# Reshaping a minibinder's interface with FliT

The target is the flagellar protein FliT from Halomonadaceae.

Target sequence: MMAASEVLAGYEQLLQRSSAMLELARGGDWPELVAEESAYVTAVETLKRLEADCRLGETEAQRKAELLERILEQDVETRRRLESRRDELSALIGNTRRSQDANRAYRDGGQAVPFRQGHE

Starting minibinder: SEEEEIIERSPLSTLRLVKNEIAEAFSKVRNLRTWLMIYELAEELYEGTTEVAANIEDPEIKEEAEELVEEIGELLEDGEELGEEIIAAEQ

Structure prediction before any mutation:
Amino acid sequence: MMAASEVLAGYEQLLQRSSAMLELARGGDWPELVAEESAYVTAVETLKRLEADCRLGETEAQRKAELLERILEQDVETRRRLESRRDELSALIGNTRRSQDANRAYRDGGQAVPFRQGHE
Amino acid sequence: SEEEEIIERSPLSTLRLVKNEIAEAFSKVRNLRTWLMIYELAEELYEGTTEVAANIEDPEIKEEAEELVEEIGELLEDGEELGEEIIAAEQ
């Protein structure tokens, strides 16, 4: 038997996970953010299955809606920061390509070559 | 010269970083939604890494870079298998 209070506690814990995800996203800890996101999604699916066997009264449904609204607001920001990490890695590749082109252009530009120091 | 070799080897550090980031991310994935996000990222990055390797002139360094790109491609294949495992586990 699933009590409505148990379902609401599940949503409160989900909010805490969403807040932890947002803090990881703000700190730029991408691998741990992926791990927390994975755990978060699993918890959502588990809670949805548990809630299917429980009917919430009007008061509990209102509290759930409030929790979900806060969770969704945080999830939008967390997703945006995940996409920012993706863009950072793509930029690293692009910067590497531009450095390759610049180095080639420098060599082809015919700079005077007075002498080379003896590096091994 | 050693300076020229160092400059030509710097793309290898980019490739290693990208490889390590992809590998670490896949190791943390446990569900289909997160898997899809990581796989799309890895596909995008893989294409860019092939271009980096193609533009290396030193043949020894280029061969090393191509090995790293091949390893990234293998991570994508392993990642696809991971997605299939996740789908099967949810059935």

Every structure and binding outcome here comes from computational prediction, not from measurement.

## The second helix and its flanking loops

The starting design serves as the first reference. The opening candidate carries L45Y, replacing a second-helix leucine that rests against target Leu89 and Ile93. The result is a large predicted loss. The model finds no reliable placement for the binder, possibly because tyrosine's bulky, hydroxyl-tipped ring fits poorly against these aliphatic side chains.

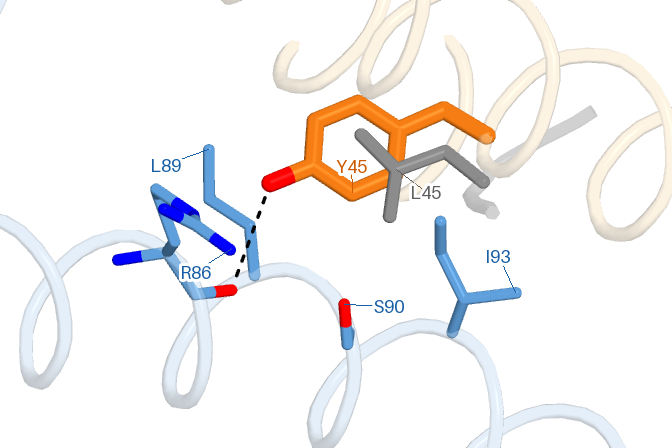
L45Y with target Arg86, Leu89, Ser90 and Ile93, showing the old side chain in gray, the new in orange and the target's residues in blue. The close-ups each come from a single predicted structure, whose polar contacts are dashed; the text follows the consensus of the predictions, so the two can differ.

In N31E/N55Q, binder Asn31 starts out hydrogen-bonded to the backbone of target Ser38 and touching Val41, while binder Asn55 touches target Arg97 and has a backbone hydrogen bond to Arg104. Computed binding goes down. Glu31 lies against target Ser38 and Val41, and Gln55 moves to target Gln100, keeping its backbone bond. Losing the hydrogen bond at position 31 may contribute.

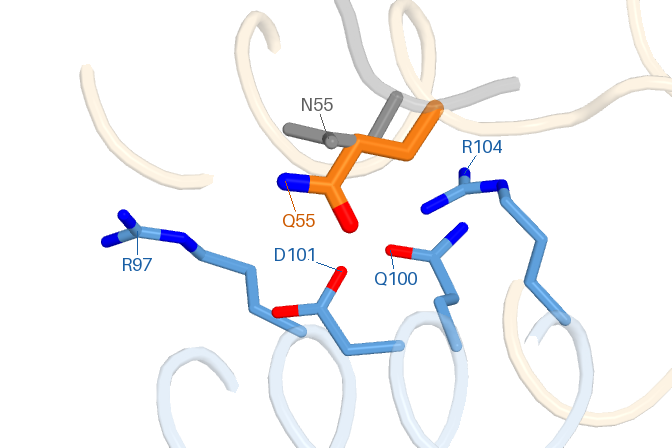
N55Q with target Arg97, Gln100, Asp101 and Arg104.

V52N replaces a valine that sits against target Thr96 and Arg97, with a backbone hydrogen bond to Gln100. This candidate is expected to be a weaker binder. The asparagine bonds to the backbone of target Ile93 instead, and binder Leu45 loses contact with that residue. The new bond seems a poor exchange for nonpolar packing.

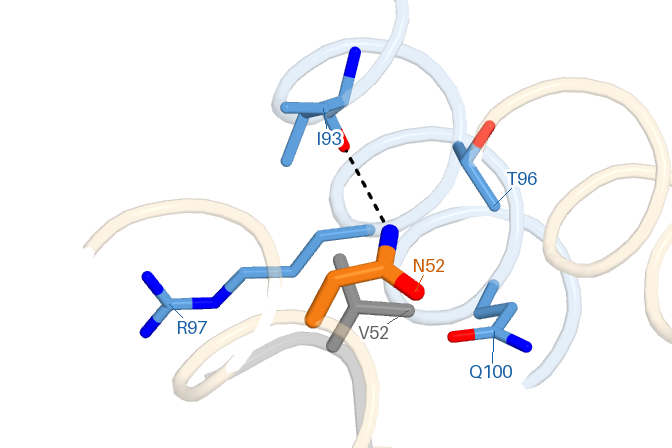
V52N with target Ile93, Thr96, Arg97 and Gln100.

N31S/R33S/N55D revisits both asparagines and replaces binder Arg33, which forms a salt bridge with target Glu37 near the like-charged Arg79. It brings a predicted loss. Ser31 and Ser33 lack their predecessors' polar bonds. Binder Asp55 pairs with target Arg104 but approaches the negative Asp101, and binder Glu57 loses its own bridge to Arg104. Any of these could contribute.

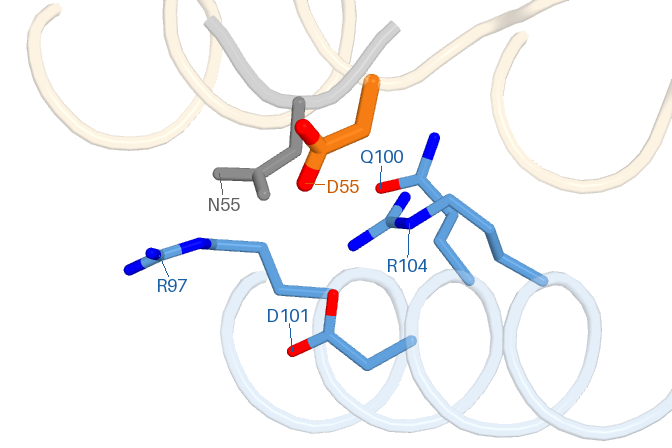
N55D with target Arg97, Gln100, Asp101 and Arg104.

## Along both helices

P11T/T14L/M37I changes three binder residues: Pro11 touches target Thr96 and Gln100, Thr14 touches target Leu92 and Ile93 and hydrogen-bonds to Thr96, and Met37 meets target Leu82. Computed binding is about the same, so the reference stays. The binder shifts, setting the new side chains against target Thr96, Leu92 and Arg86, respectively. Contacts gained and lost elsewhere may cancel out.

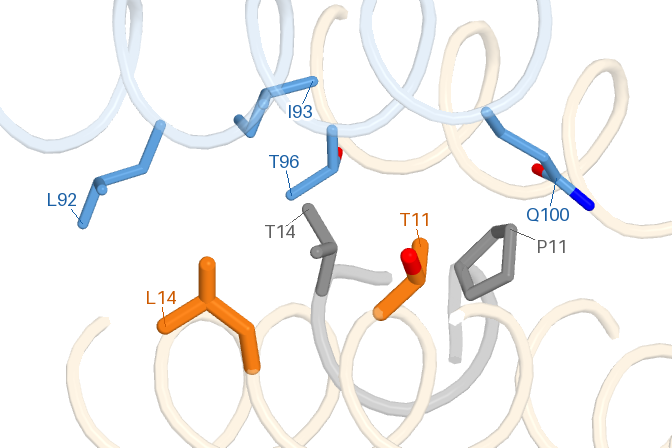
T14L and P11T with target Leu92, Ile93, Thr96 and Gln100.

L17F/E51Q replaces a leucine lying on target Leu92 and a glutamate that just reaches target Arg97. By the model, this candidate is less likely to bind. Phe17 adds contact with target Leu89 and Gln51 hydrogen-bonds to Arg97, but binder Lys28 and Asn55 lose packing. Those losses, or the removal of a negative charge near arginine, may outweigh the additions.

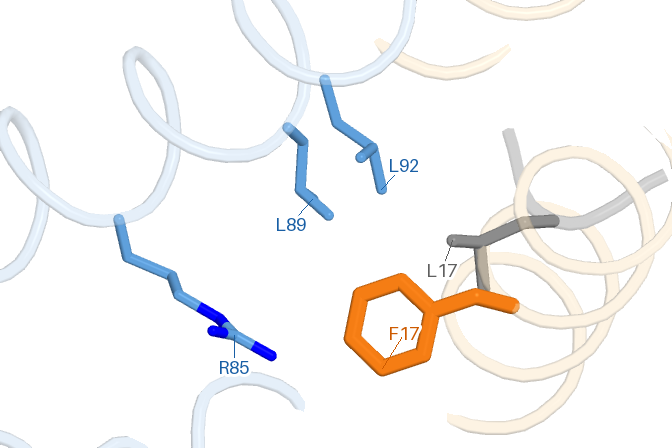
L17F with target Arg85, Leu89 and Leu92.

N31L/G48A alters the loop asparagine bonded to target Ser38 and a glycine that grazes target Ile93. Computed binding falls sharply, and no dependable complex emerges. Leucine's side chain cannot hydrogen-bond, and alanine's methyl group may crowd a close approach between helices, but the effects cannot be separated.

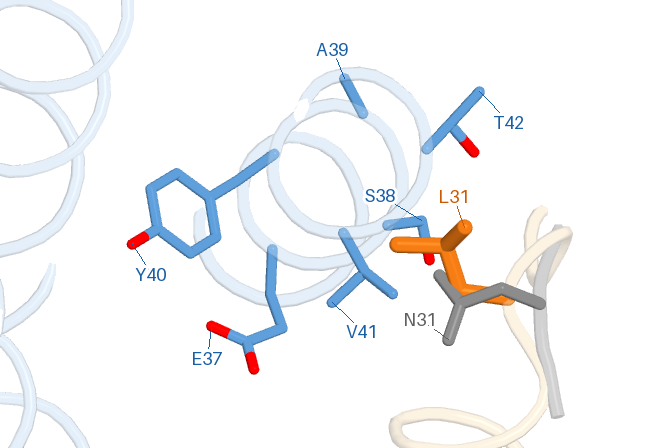
N31L with target Glu37, Ser38 and Val41.

R33Y changes only the binder arginine between target Glu37 and Arg79. Predicted binding holds about level, and the substitution is not kept. The tyrosine leans on target Val41. This packing, along with relief from charge repulsion, plausibly offsets the missing salt bridge.

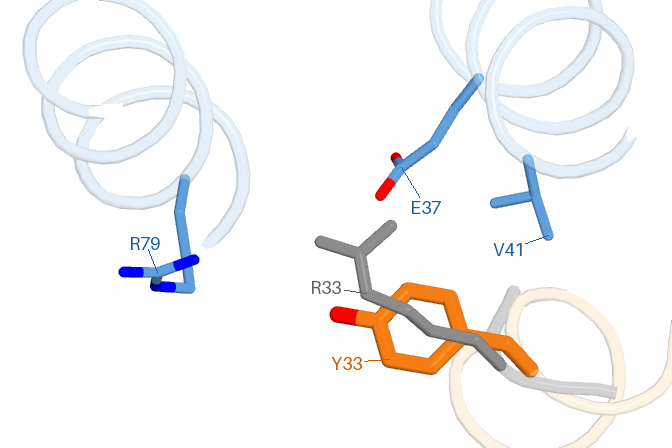
R33Y with target Glu37, Val41 and Arg79.

V52T returns to the valine against target Thr96 and Arg97. The candidate is expected to be a much weaker binder, and its position on the target is uncertain. Threonine has nearly valine's shape, with a hydroxyl in place of a methyl group. Together with V52N, this suggests that the site disfavors polar side chains.

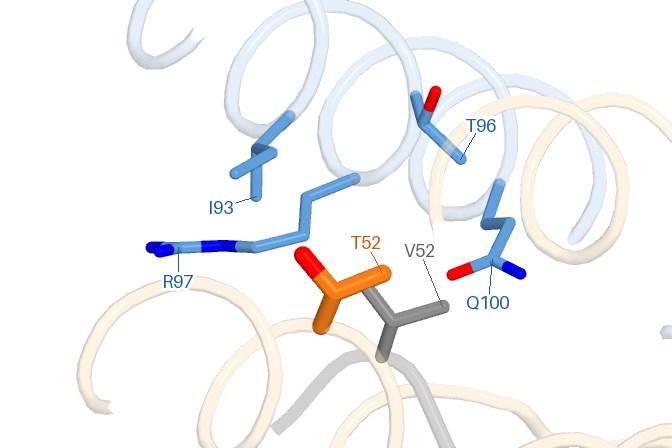
V52T with target Ile93, Thr96, Arg97 and Gln100.

## The connecting loop and the central contacts

V29A shortens a loop residue that only brushes target Val34 and Ser38. Computed binding goes up, and this candidate becomes the reference. The alanine itself still makes little contact, but the binder settles differently: its Leu15 reaches target Ile93 and Thr96, and its Val18 reaches Leu92, while its Thr14 loses a hydrogen bond. The smaller residue probably helps indirectly, by letting the first helix seat better.

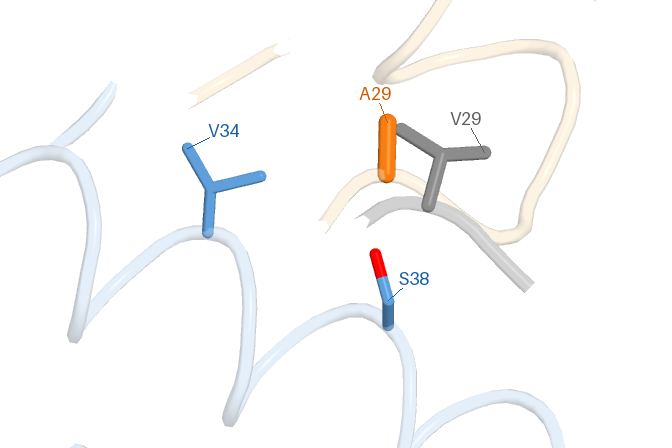
V29A with target Val34 and Ser38.

On this new reference, E24Y/A29L/I38F replaces a glutamate on target Pro31, the new alanine, and an isoleucine on target Trp30 and Val34. The predicted loss is large, with no trustworthy bound arrangement. All three side chains grow, so crowding is plausible, though none can be singled out.

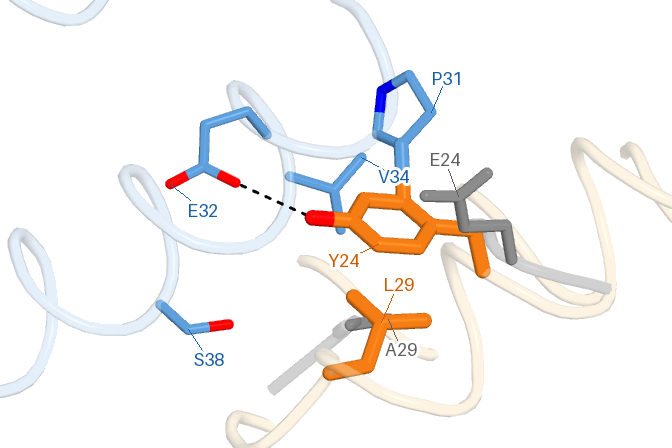
E24Y and A29L with target Pro31, Glu32, Val34 and Ser38.

L45K replaces the leucine that now rests on target Ile93. The model makes this candidate far less likely to bind and cannot place it with confidence. Burying a charge against a hydrophobic surface is probably costly. As with L45Y, the site appears to prefer leucine's size and nonpolar character.

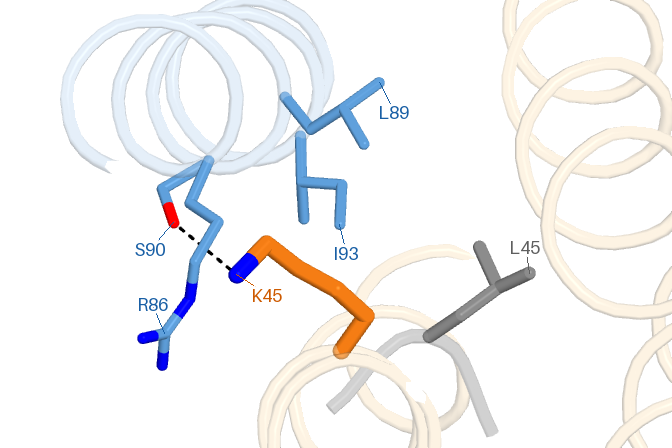
L45K with target Arg86, Leu89, Ser90 and Ile93.

V18S/N31I/R33Y changes a valine against target Leu89, Leu92 and Ile93, an asparagine now on target Val41, and an arginine beside target Arg79. Computed binding drops steeply, leaving no reliable contacts to inspect. R33Y alone is neutral in the starting design, so the likelier causes are a polar serine in the hydrophobic patch or the change at position 31.

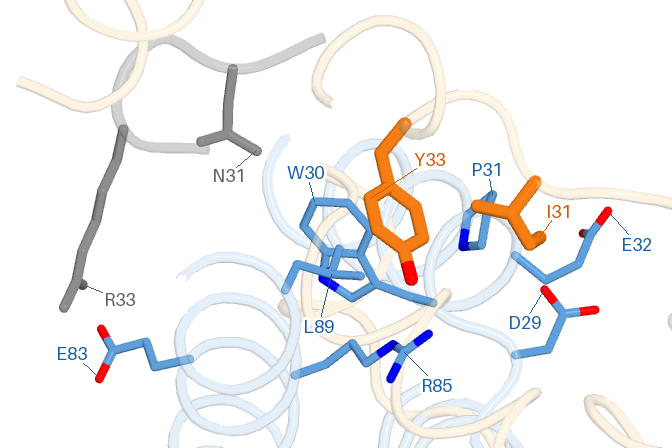
R33Y and N31I with target Trp30, Pro31, Glu32 and Arg85.

T14L/A29Y/I38Q alters a threonine that now skims target Leu92 and Thr96, the loop alanine near target Ser38, and the isoleucine on target Trp30 and Val34. A much weaker binder is expected, and the complex is poorly defined. Tyrosine may undo the benefit of a small residue at 29, while glutamine may weaken nonpolar packing at 38.

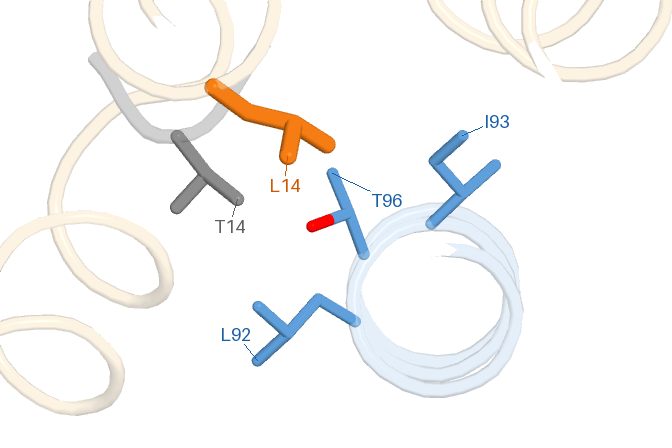
T14L with target Leu92, Ile93 and Thr96.

## The ends and flanks of the interface

P11N/E57Q replaces the proline on target Thr96 and Gln100, and a glutamate that pairs with target Arg104 but lies near Asp108. This is a predicted gain, and both substitutions join V29A in the reference. Binder Asn11 keeps the Thr96 contact and hydrogen-bonds to target Ser99 and Gln100, while Gln57 rests on target Arg107. The new bonds, reduced charge repulsion and removal of a proline from a helix could each help.

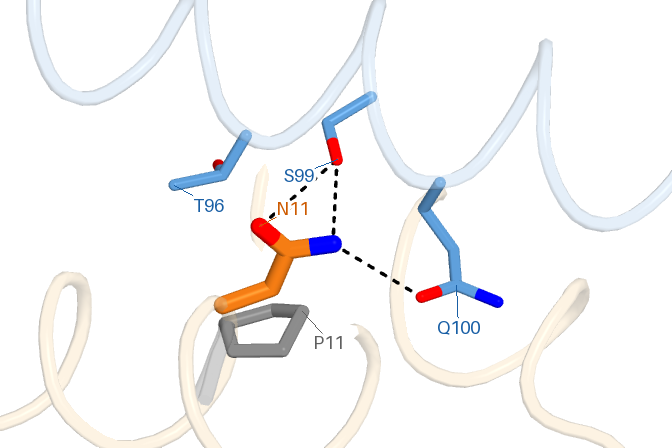
P11N with target Thr96, Ser99 and Gln100.

Next comes E21Q/L41W/N55G. Binder Glu21 touches target Trp30 and Leu89 and forms a salt bridge with Arg85; Leu41 touches target Arg86, Leu89 and Ser90; and Asn55 bonds to target Gln100, Arg104 and Arg107. Computed binding goes far down. Gln21 only hydrogen-bonds to Arg85, Gly55 keeps just a backbone bond to Gln100, and Trp41 extends to target Leu82. Binder Val18 loses much of its packing, so the large ring may be wedging the surfaces apart as the polar contacts weaken.

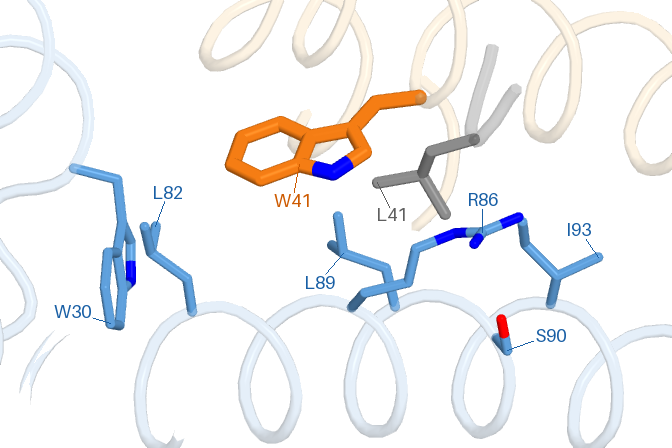
L41W with target Trp30, Leu82, Arg86 and Leu89.

E4D/V18I/E24N changes a glutamate on target Asn103 and Arg107, the valine on target Leu89, Leu92 and Ile93, and the glutamate on target Pro31. The candidate is expected to be a weaker binder. Asp4 gains a salt bridge to Arg107 but leaves Asn103, and Asn24 stays on Pro31. Binder Ile18 loses target Leu89 and binder Thr14 loses Leu92, suggesting a poorer fit at the hydrophobic patch.

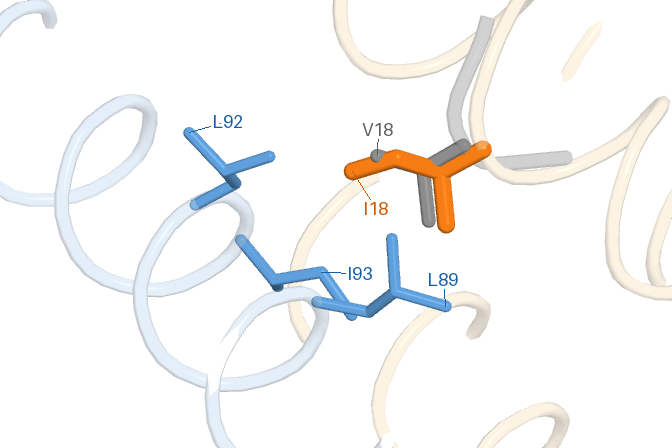
V18I with target Leu89, Leu92 and Ile93.

K28A/A29S/N55E replaces a lysine that touches target Pro31 and Ala35 and pairs with Glu32, along with the loop alanine and the asparagine bonded to target Arg104. Computed binding is essentially unchanged, and the reference stands. Ala28 meets target Val34, Ala35 and Ser38, and Ser29 remains marginal. Glu55 bridges to Arg104 near target Asp101, so one salt bridge may be compensating for another.

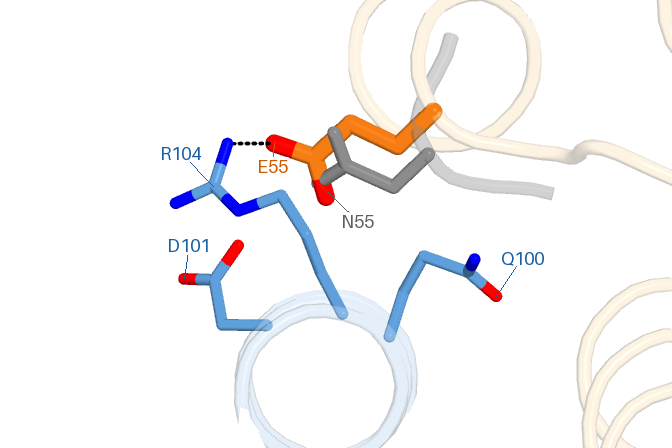
N55E with target Gln100, Asp101 and Arg104.

I38Y/N55E/Q57T changes the isoleucine on target Trp30 and Val34, the same asparagine, and the glutamine on target Arg107. By the model, this candidate is more likely to bind, and it becomes the reference. Tyr38 keeps the Val34 contact, Thr57 stays on Arg107, and Glu55 again pairs with target Arg104 despite nearby Asp101. Binder Arg33 also gains a salt bridge to target Glu83. The new charge pairs may help, but N55E also occurs in a neutral candidate, and the contacts do not identify a single cause.

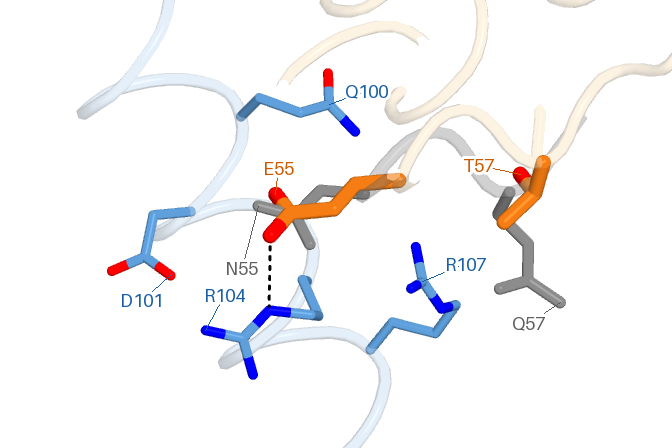
N55E and Q57T with target Gln100, Asp101, Arg104 and Arg107.

## The whole interface

The best design carries P11N/V29A/I38Y/N55E/E57T. It is expected to be a much stronger binder than the starting design, and its interface is predicted with confidence.

Final sequence: SEEEEIIERSNLSTLRLVKNEIAEAFSKARNLRTWLMYYELAEELYEGTTEVAAEITDPEIKEEAEELVEEIGELLEDGEELGEEIIAAEQ

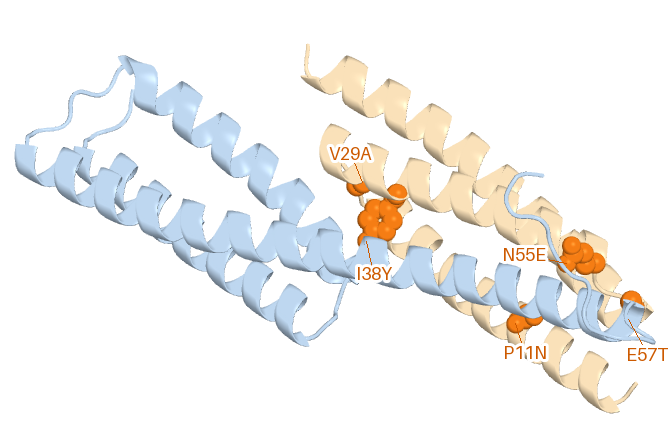
The final complex, with the target in pale blue, the binder in pale orange and side chains that differ from the start as orange spheres.

The predictions favor a closely fitted nonpolar center, with binder Val18, Leu41 and Leu45 covering target Leu89, Leu92 and Ile93, and binder Val52 against target Thr96 and Arg97. Single substitutions give the clearest warnings: avoid tyrosine or lysine at 45, and polar residues at 52.

In the binder's loop, the predictions favor a small residue at 29, preferably alanine, while position 33 accepts arginine or tyrosine. Keeping Asn31 looks prudent, since every candidate that replaces it shows a predicted loss, although none changes it alone.

Around this center, the evidence comes from combined substitutions. It favors a hydrogen-bonding residue at 11 for target Ser99 and Gln100, glutamates at 21 and 55 for target Arg85 and Arg104, and a neutral polar residue at 57, with isoleucine or tyrosine at 38 against target Val34. Extra polar bonds appear worthwhile mainly when the central packing stays intact.